The starting design was a 117-residue nanobody, modelled against mouse group 10 secretory phospholipase A2 with all three CDR loops and part of its framework touching the target.

Target sequence: GLLELAGTLDCVGPRSPMAYMNYGCYCGLGGHGEPRDAIDWCCYHHDCCYSRAQDAGCSPKLDRYPWKCMDHHILCGPAENKCQELLCRCDEELAYCLAGTEYHLKYLFFPSILCEKDSPKCN

Starting design: QLQLVESGGGLVQAGGSMRLSCAASGSLIIYMTGWHRQAPGKQRELVAAIIFDDTIYDDSVKGRFTISRDNTKNTVYLQMNSLKVEDTAVYYCARKLLGEAGSPIYWGQGTQVTVSS

Folding the sequences together gives this model.
């Protein structure tokens, strides 16, 4: 759920989860268009991961899953079902993706009107 | 309808301090607030933002500018210290309601800050 998403991002760093609340075309709620930078691509792929989990019957924003923060690393599990494993992996991948990025403040407050109508396909 | 009123701008000498205020007329809902500036001939740029209690700053203002919020007054402040001539700009308050893609960004009318050498 969103609690675990915020926790996992906070575990790895390098910045507060709030830095991603409205960043680029994909970080935050939904999105469309070409991702603006590496952070936005991380968020795009995470949106795709959540979409796959939803197709499998999971509720990414609400479903709880077990995990631990160990020295800035995420340890998923032990999972009791498929959704817990899938959702923890989605959030883990996002956290590590974001950790390797440069933050471009110009994309915070990015207007959605500047995001193209078409999106790359999820793979 | 959310209306934003900036105040506190003016003329200040380099090395001086100034505090800008951004008061909102509407109810508080989950939102983010940012201070942007636009120098002559340049694009408008975000210099500081606050989301709940978390703050984010442009590198050019880190350690000199502080954004803060008083929820009882529905007001966001920008404290600007150690001002430089390059901080001269029109400063705009902006707010965005969170929770829905495509929600608009509300802009104030701006307040001029002029830093003289």
């Amino acid at each position: 759920g969103l609690l675990e998403l915020a926790g996992t991002l906070d575990c790895v760093g390098p910045r507060s989860p709030m830095a991603y609340m409205n960043y680029g075309c994909y970080c935050g709620l939904g999105g469309h268009g070409e991702p603006r930078d590496a952070i936005d691509w991380c968020c795009y792929h995470h949106d795709c991961c959540y979409s796959r989990a939803q197709d499998a019957g999971c509720s990414p924003k609400l479903d709880r899953y077990p995990w631990k923060c160990m020295d800035h690393h995420i340890l998923c599990g032990p999972a009791e079902n498929k959704c817990q494993e899938l959702l923890c992996r989605c959030d883990e991948e996002l956290a590590y993706c974001l950790a390797g990025t440069e933050y471009h403040l110009k994309y915070l407050f990015f207007p959605s009107i500047l995001c193209e109508k078409d999106s790359p396909k999820c793979n | 309808q959310l209306q934003l009123v900036e105040s506190g701008g003016g003329l200040v000498q380099a090395g001086g301090s100034m505090r800008l205020s951004c008061a909102a007329s509407g109810s508080l809902i989950i939102y983010m607030t940012g201070w942007h500036r636009q120098a002559p001939g340049k694009q408008r740029e975000l210099v500081a933002a606050i989301i709940f209690d978390d703050t984010i700053y442009d590198d050019s203002v880190k350690g000199r500018f502080t954004i803060s919020r008083d929820n009882t007054k529905n007001t966001v402040y920008l404290q600007m210290n150690s001002l430089k001539v390059e901080d001269t700009a029109v400063y705009y308050c902006a707010r965005k309601l969170l929770g829905e893609a495509g929600s608009p960004i509300y802009w104030g009318q701006g307040t001029q800050v002029t830093v003289s050498s």

CDR2 lay against the target's S16, M18, A19 and L105, while CDR3 reached M21 and N22. The binder's M32, H36, L46, K96 and I105 gathered around the target's F109. Numbering runs sequentially along each chain rather than following an antibody scheme, and every substitution was in the binder. All structures and outcomes here were computed, not measured.

The first trial combined G to D at position 34 with I to V at position 56. G34 had grazed the target's F109, and I56 had rested on A19 and L105. Predicted affinity fell sharply, and no reliable binding pose emerged. This pair alone could not show which substitution was responsible.

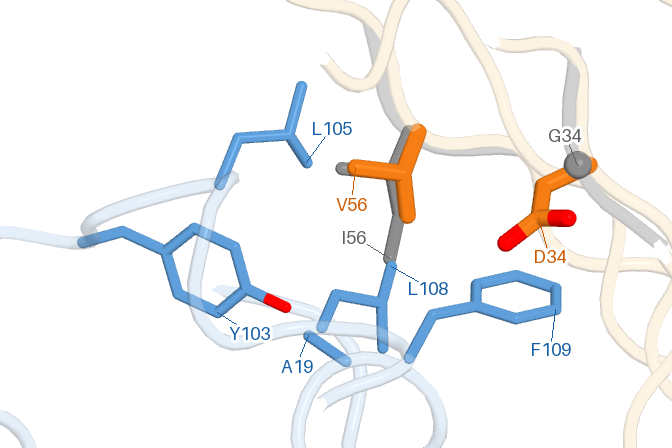
Positions 34 (G to D) and 56 (I to V), overlaid on the earlier pose, with old side chains gray, new ones orange and target A19, Y103, L105, L108 and F109 blue. Each close-up shows one of several predicted models, with close polar atoms joined by dashes; the discussion ignores those that don't recur across predictions.

The second trial made G to D at position 34 alone, beside the target's F109. Predicted affinity stood far below that of the running best, still the starting design, again without a trustworthy pose. Aspartate was enough to do the damage, probably by forcing bulk and charge against a hydrophobic ring.

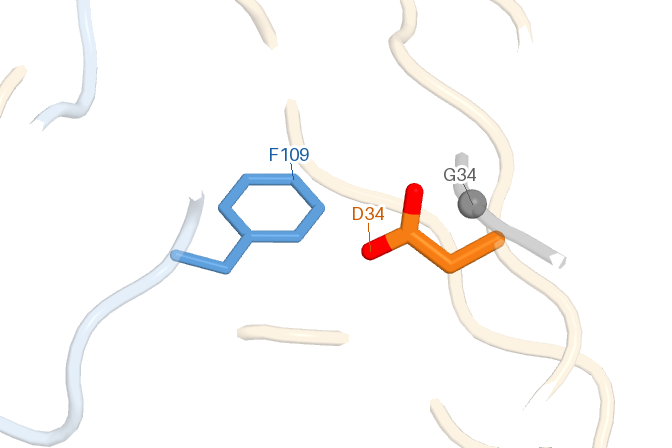
G to D at position 34, beside target F109.

Next came K to Q at position 96 and G to D at position 102, both in CDR3. K96 had leaned on the target's N22 and F109, while G102 had brushed S112. The modelled grip improved, making this the running best. Q96 kept both contacts and added a hydrogen bond to N22, and D102 formed one with the target's H32. A neutral amide may suit the spot beside F109 better than lysine's charge, though either substitution could have helped.

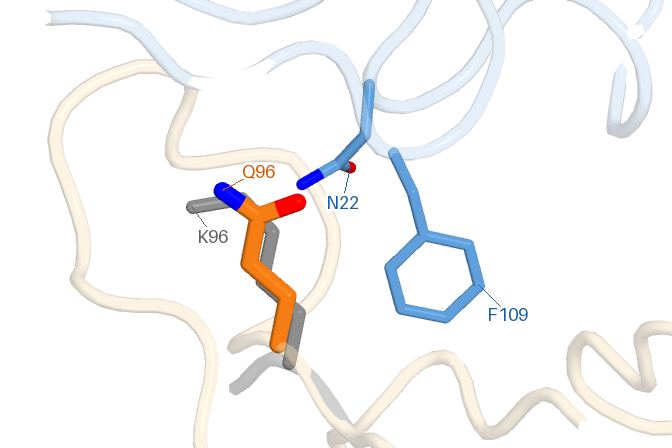
K to Q at position 96, with target N22 and F109.

The fourth trial paired D to L at position 54 with L to I at position 98. D54, in CDR2, had hydrogen-bonded to the target's S16 and touched M18; L98 had touched M21. The prediction came out better, and both were carried forward. L54 nestled against the target's S16, M18 and A19, I98 stayed on M21, and D102 lost its bond to H32. Covering a greasy patch with leucine is a plausible explanation, but that substitution was not tested alone.

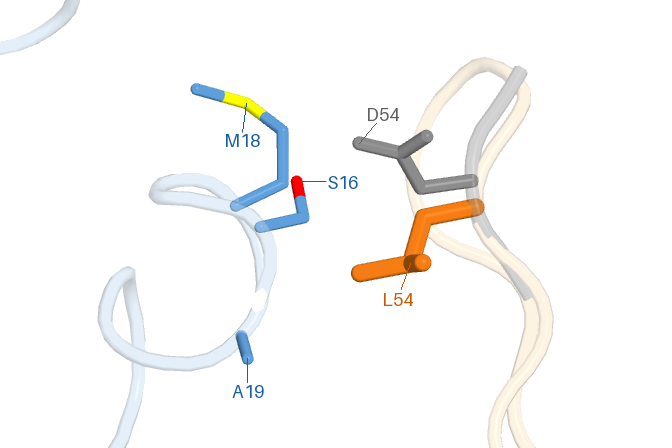
D to L at position 54, with target S16, M18 and A19.

The fifth trial made R to N at position 95 and I to F at position 105. In CDR3, R95 had skimmed the target's F109, and I105 had pressed against F109 and P111. Computed affinity decreased. Both positions kept their partners, and D102 gained a hydrogen bond to the target's S112, so the contacts do not explain the decline.

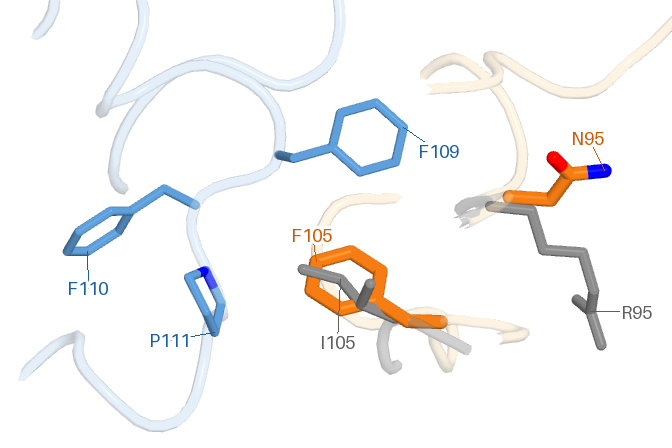
Positions 95 (R to N) and 105 (I to F), with target F109, F110 and P111.

M to I at position 32 altered a CDR1 residue lying against the target's N22, L108 and F109. Expected affinity was about level with that of the running best, and methionine stayed. Isoleucine reached the same residues, with some extra packing elsewhere, suggesting that either medium-sized hydrophobic side chain could serve.

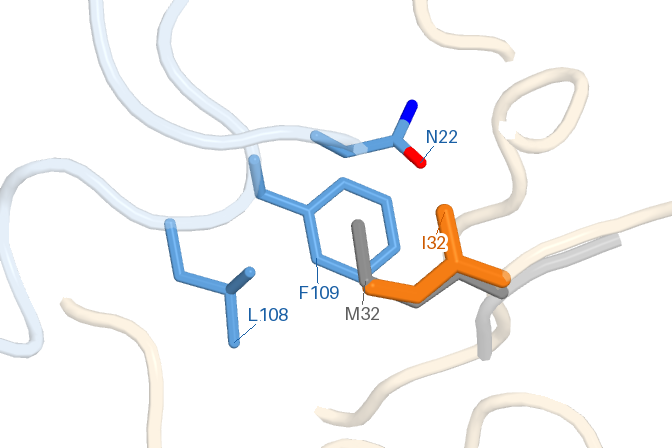
M to I at position 32, with target N22, L108 and F109.

The seventh trial made A to L at position 101, in CDR3, where alanine had scarcely reached the target's L29 and S112. This binder was predicted to grip better and became the running best. Leucine settled against the target's N22, Y26, C27, G28 and L29, with a hydrogen bond joining its backbone to L29's. D102 also regained its bond to H32. The longer side chain probably filled space along the target loop that alanine had left empty.

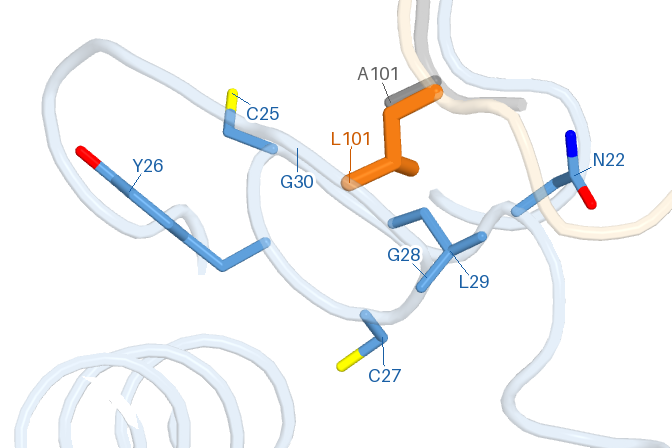
A to L at position 101, with target N22 and C25 through G30.

The eighth trial joined Y to D at position 57 with L to F at position 101. Y57, in CDR2, had only grazed the target's L105, whereas L101 had lain along N22 and Y26 through L29. The computed verdict was worse. F101 kept the backbone bond but shifted to the target's C25, G30 through H32, S112 and C115, and D102 lost its H32 bond. The ring may not have fitted leucine's niche, although D57 could also have contributed.

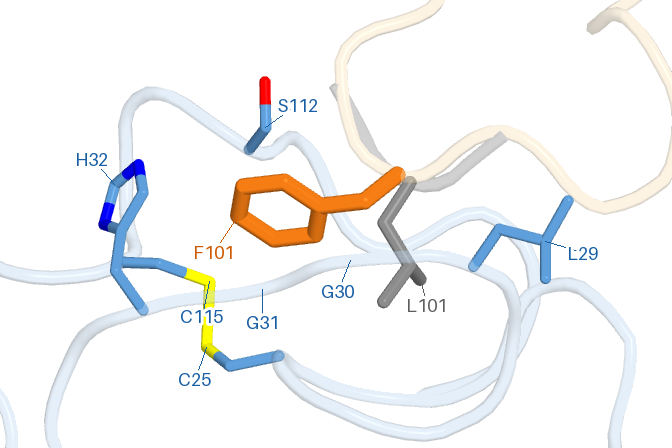
L to F at position 101, with target C25, L29 through H32, S112 and C115.

Then came G to Q at position 99, a CDR3 glycine whose backbone had hydrogen-bonded to the target's N22 and to the backbone of L29. Predicted affinity dropped steeply. Glutamine touched the target's M21, G28 and L29 and kept the N22 bond, but the L29 bond vanished, and the binder's L101 left N22, Y26 and C27. Making room for a side chain apparently disturbed the loop's fit.

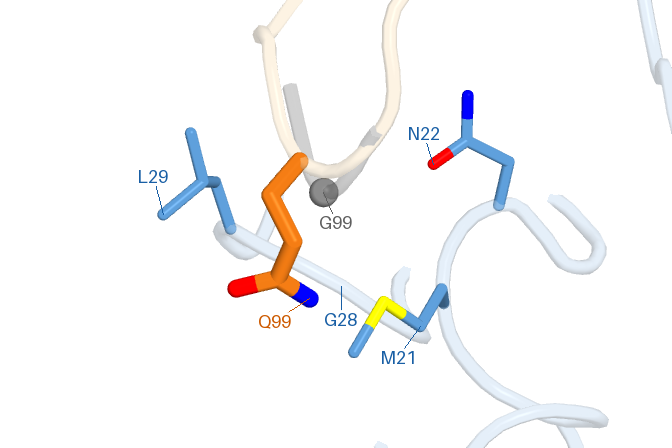
G to Q at position 99, with target M21, N22, G28 and L29.

The tenth trial combined A to F at position 94 with D to S at position 102. A94 had lightly touched the target's F109, and D102 had bonded to H32. Modelled affinity landed far below that of the running best, with no dependable pose. Crowding at the base of CDR3 is one possible cause, but the two effects could not be separated.

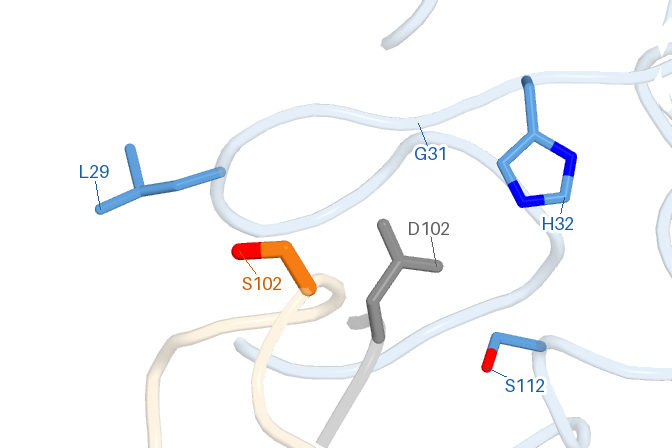
D to S at position 102, with target L29, G31, H32 and S112.

G to V at position 99 revisited the glycine bonded to the target's N22 and L29. The predicted grip was much weaker. Valine made neither bond and merely brushed L29, while the binder's L101 again lost N22, Y26 and C27. With polar and hydrophobic replacements both faring badly, glycine's small size or backbone freedom probably mattered.

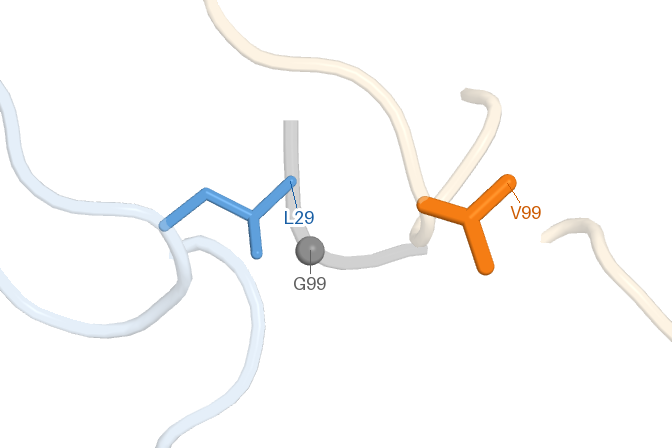
G to V at position 99, near target L29, with the old binder overlaid on the new pose.

The twelfth trial made Y to R at position 57 and I to V at position 105. Y57 had skirted the target's L105, and the binder's I105 had sat on F109 and P111. The prediction was far worse, and no convincing pose remained to show whether the added charge, the shorter side chain or both were responsible.

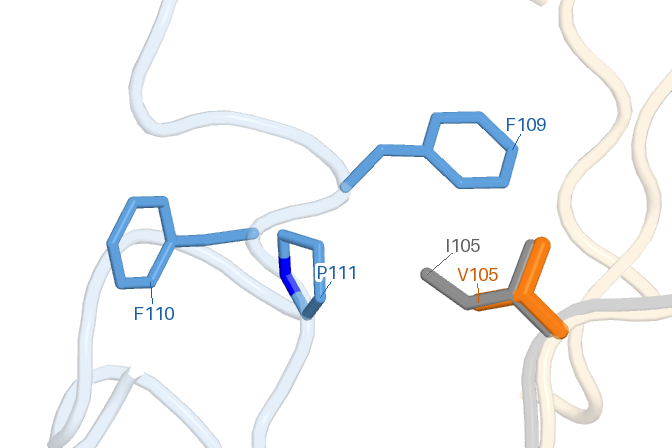
I to V at position 105, overlaid on the earlier pose, with target F109, F110 and P111.

Q to L at position 96 then accompanied G to S at position 99. Both old residues had hydrogen-bonded to the target's N22, with Q96 also touching F109 and G99 bonding to L29. Expected affinity decreased greatly, and the binder could not be placed reliably. Leucine cannot make glutamine's side-chain bond, though losing the glycine may have been enough.

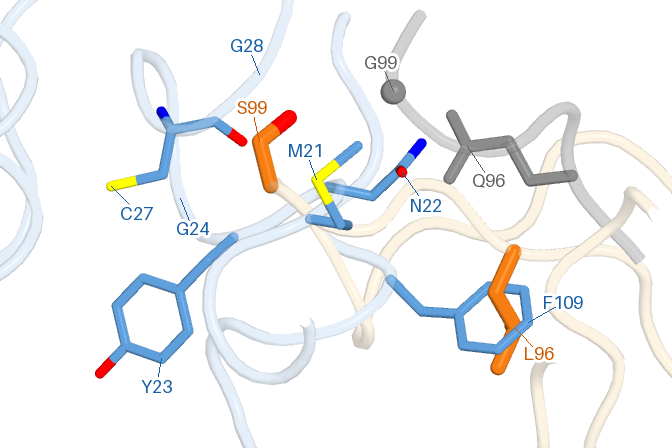
Positions 96 (Q to L) and 99 (G to S), overlaid on the earlier pose, with target residues including N22, G28 and F109.

The fourteenth trial changed CDR2, with I to L at position 51 and D to G at position 58. I51 had contacted the target's M18 and L108, and D58 its L105. Computed affinity stood far beneath that of the running best. The pose was too uncertain for contacts to offer a reason.

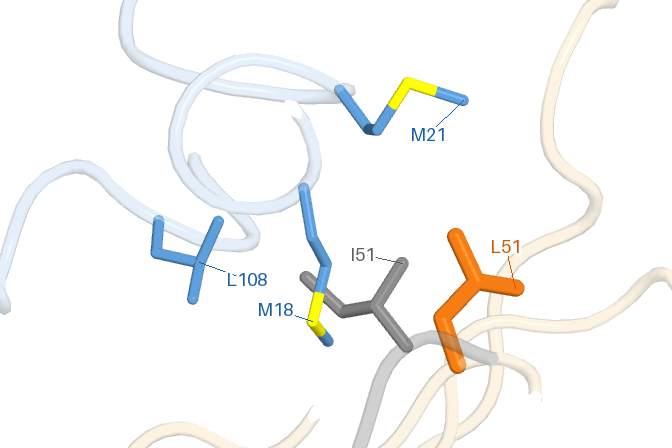
I to L at position 51, with target M18, M21 and L108.

Next were M to F at position 32 and E to R at position 100. M32 had met the target's N22, L108 and F109, and E100 its L29. The modelled grip weakened. Those contacts survived, but the binder's I56 lost the target's Y103 and L105, and D102 lost its H32 bond. The larger ring or the reversed charge may have nudged the binder out of position.

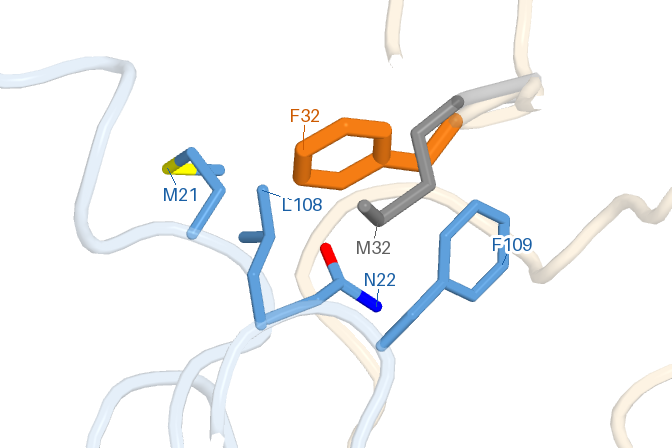
M to F at position 32, with target M21, N22, L108 and F109.

The sixteenth trial paired I to V at position 98 with L to G at position 101. I98 had rested on the target's M21, and L101 on N22 and Y26 through L29. The prediction came out worse. V98 still reached M21, but G101 only grazed N22 and S112, and the binder's I105 slipped off P111. Losing leucine's packing and backbone bond seems a likely cause, though valine may have shared the blame.

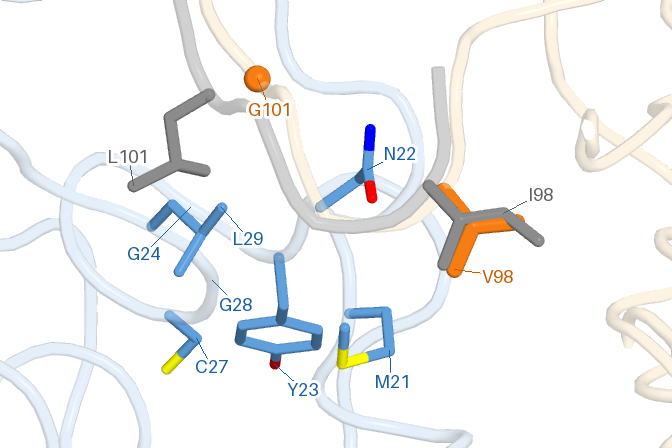
Positions 98 (I to V) and 101 (L to G), with target M21 through G24 and C27 through L29.

L to T at position 101 replaced that same leucine, on the target's N22 and Y26 through L29, by itself. Predicted affinity decreased. Threonine kept the backbone bond and added another hydrogen bond to L29's backbone, yet packed only against G28. The extra bond apparently could not repay the lost hydrophobic contact.

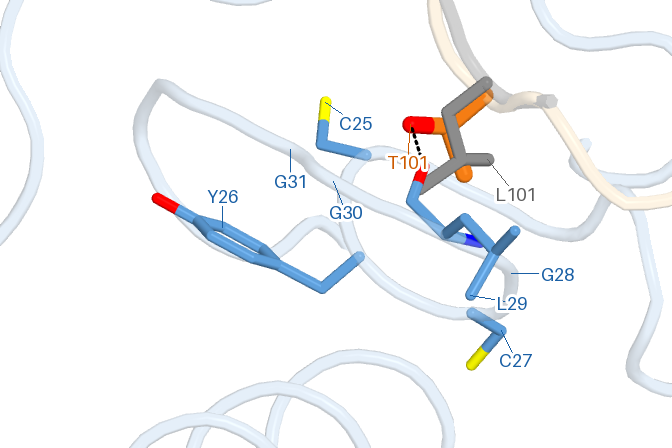
L to T at position 101, with target C25 through G31.

The best design overall came from the seventh trial, with a confidently modelled interface and far better predicted binding than the start. It carried D to L at position 54, K to Q at position 96, L to I at position 98, A to L at position 101 and G to D at position 102.

Final design: QLQLVESGGGLVQAGGSMRLSCAASGSLIIYMTGWHRQAPGKQRELVAAIIFDLTIYDDSVKGRFTISRDNTKNTVYLQMNSLKVEDTAVYYCARQLIGELDSPIYWGQGTQVTVSS

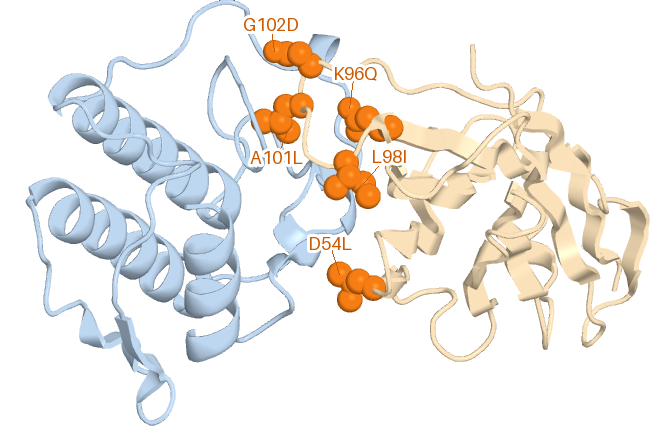
The final complex, with the target pale blue, the binder pale orange and side chains that differ from the start as orange spheres.

Against this target, the predictions favor hydrophobic coverage alongside a closely fitted, hydrogen-bonded CDR3. The binder's I51, F52, L54 and I56 cover the target's M18 and A19, while its M32, H36, L46 and I105 surround F109, with isoleucine also tolerated at 32. In CDR3, the clearest preferences are glycine at 99, whose backbone bonds to the target's N22 and L29, and leucine at 101, which fits along Y26 through L29. A neutral amide at 96, aspartate at 102 and aliphatic side chains at 54 and 98 are supported only through paired substitutions. The predictions argue against aspartate at 34, a side chain at 99, and small or polar residues at 101, and more tentatively against aromatic rings at 32, 94, 101 and 105.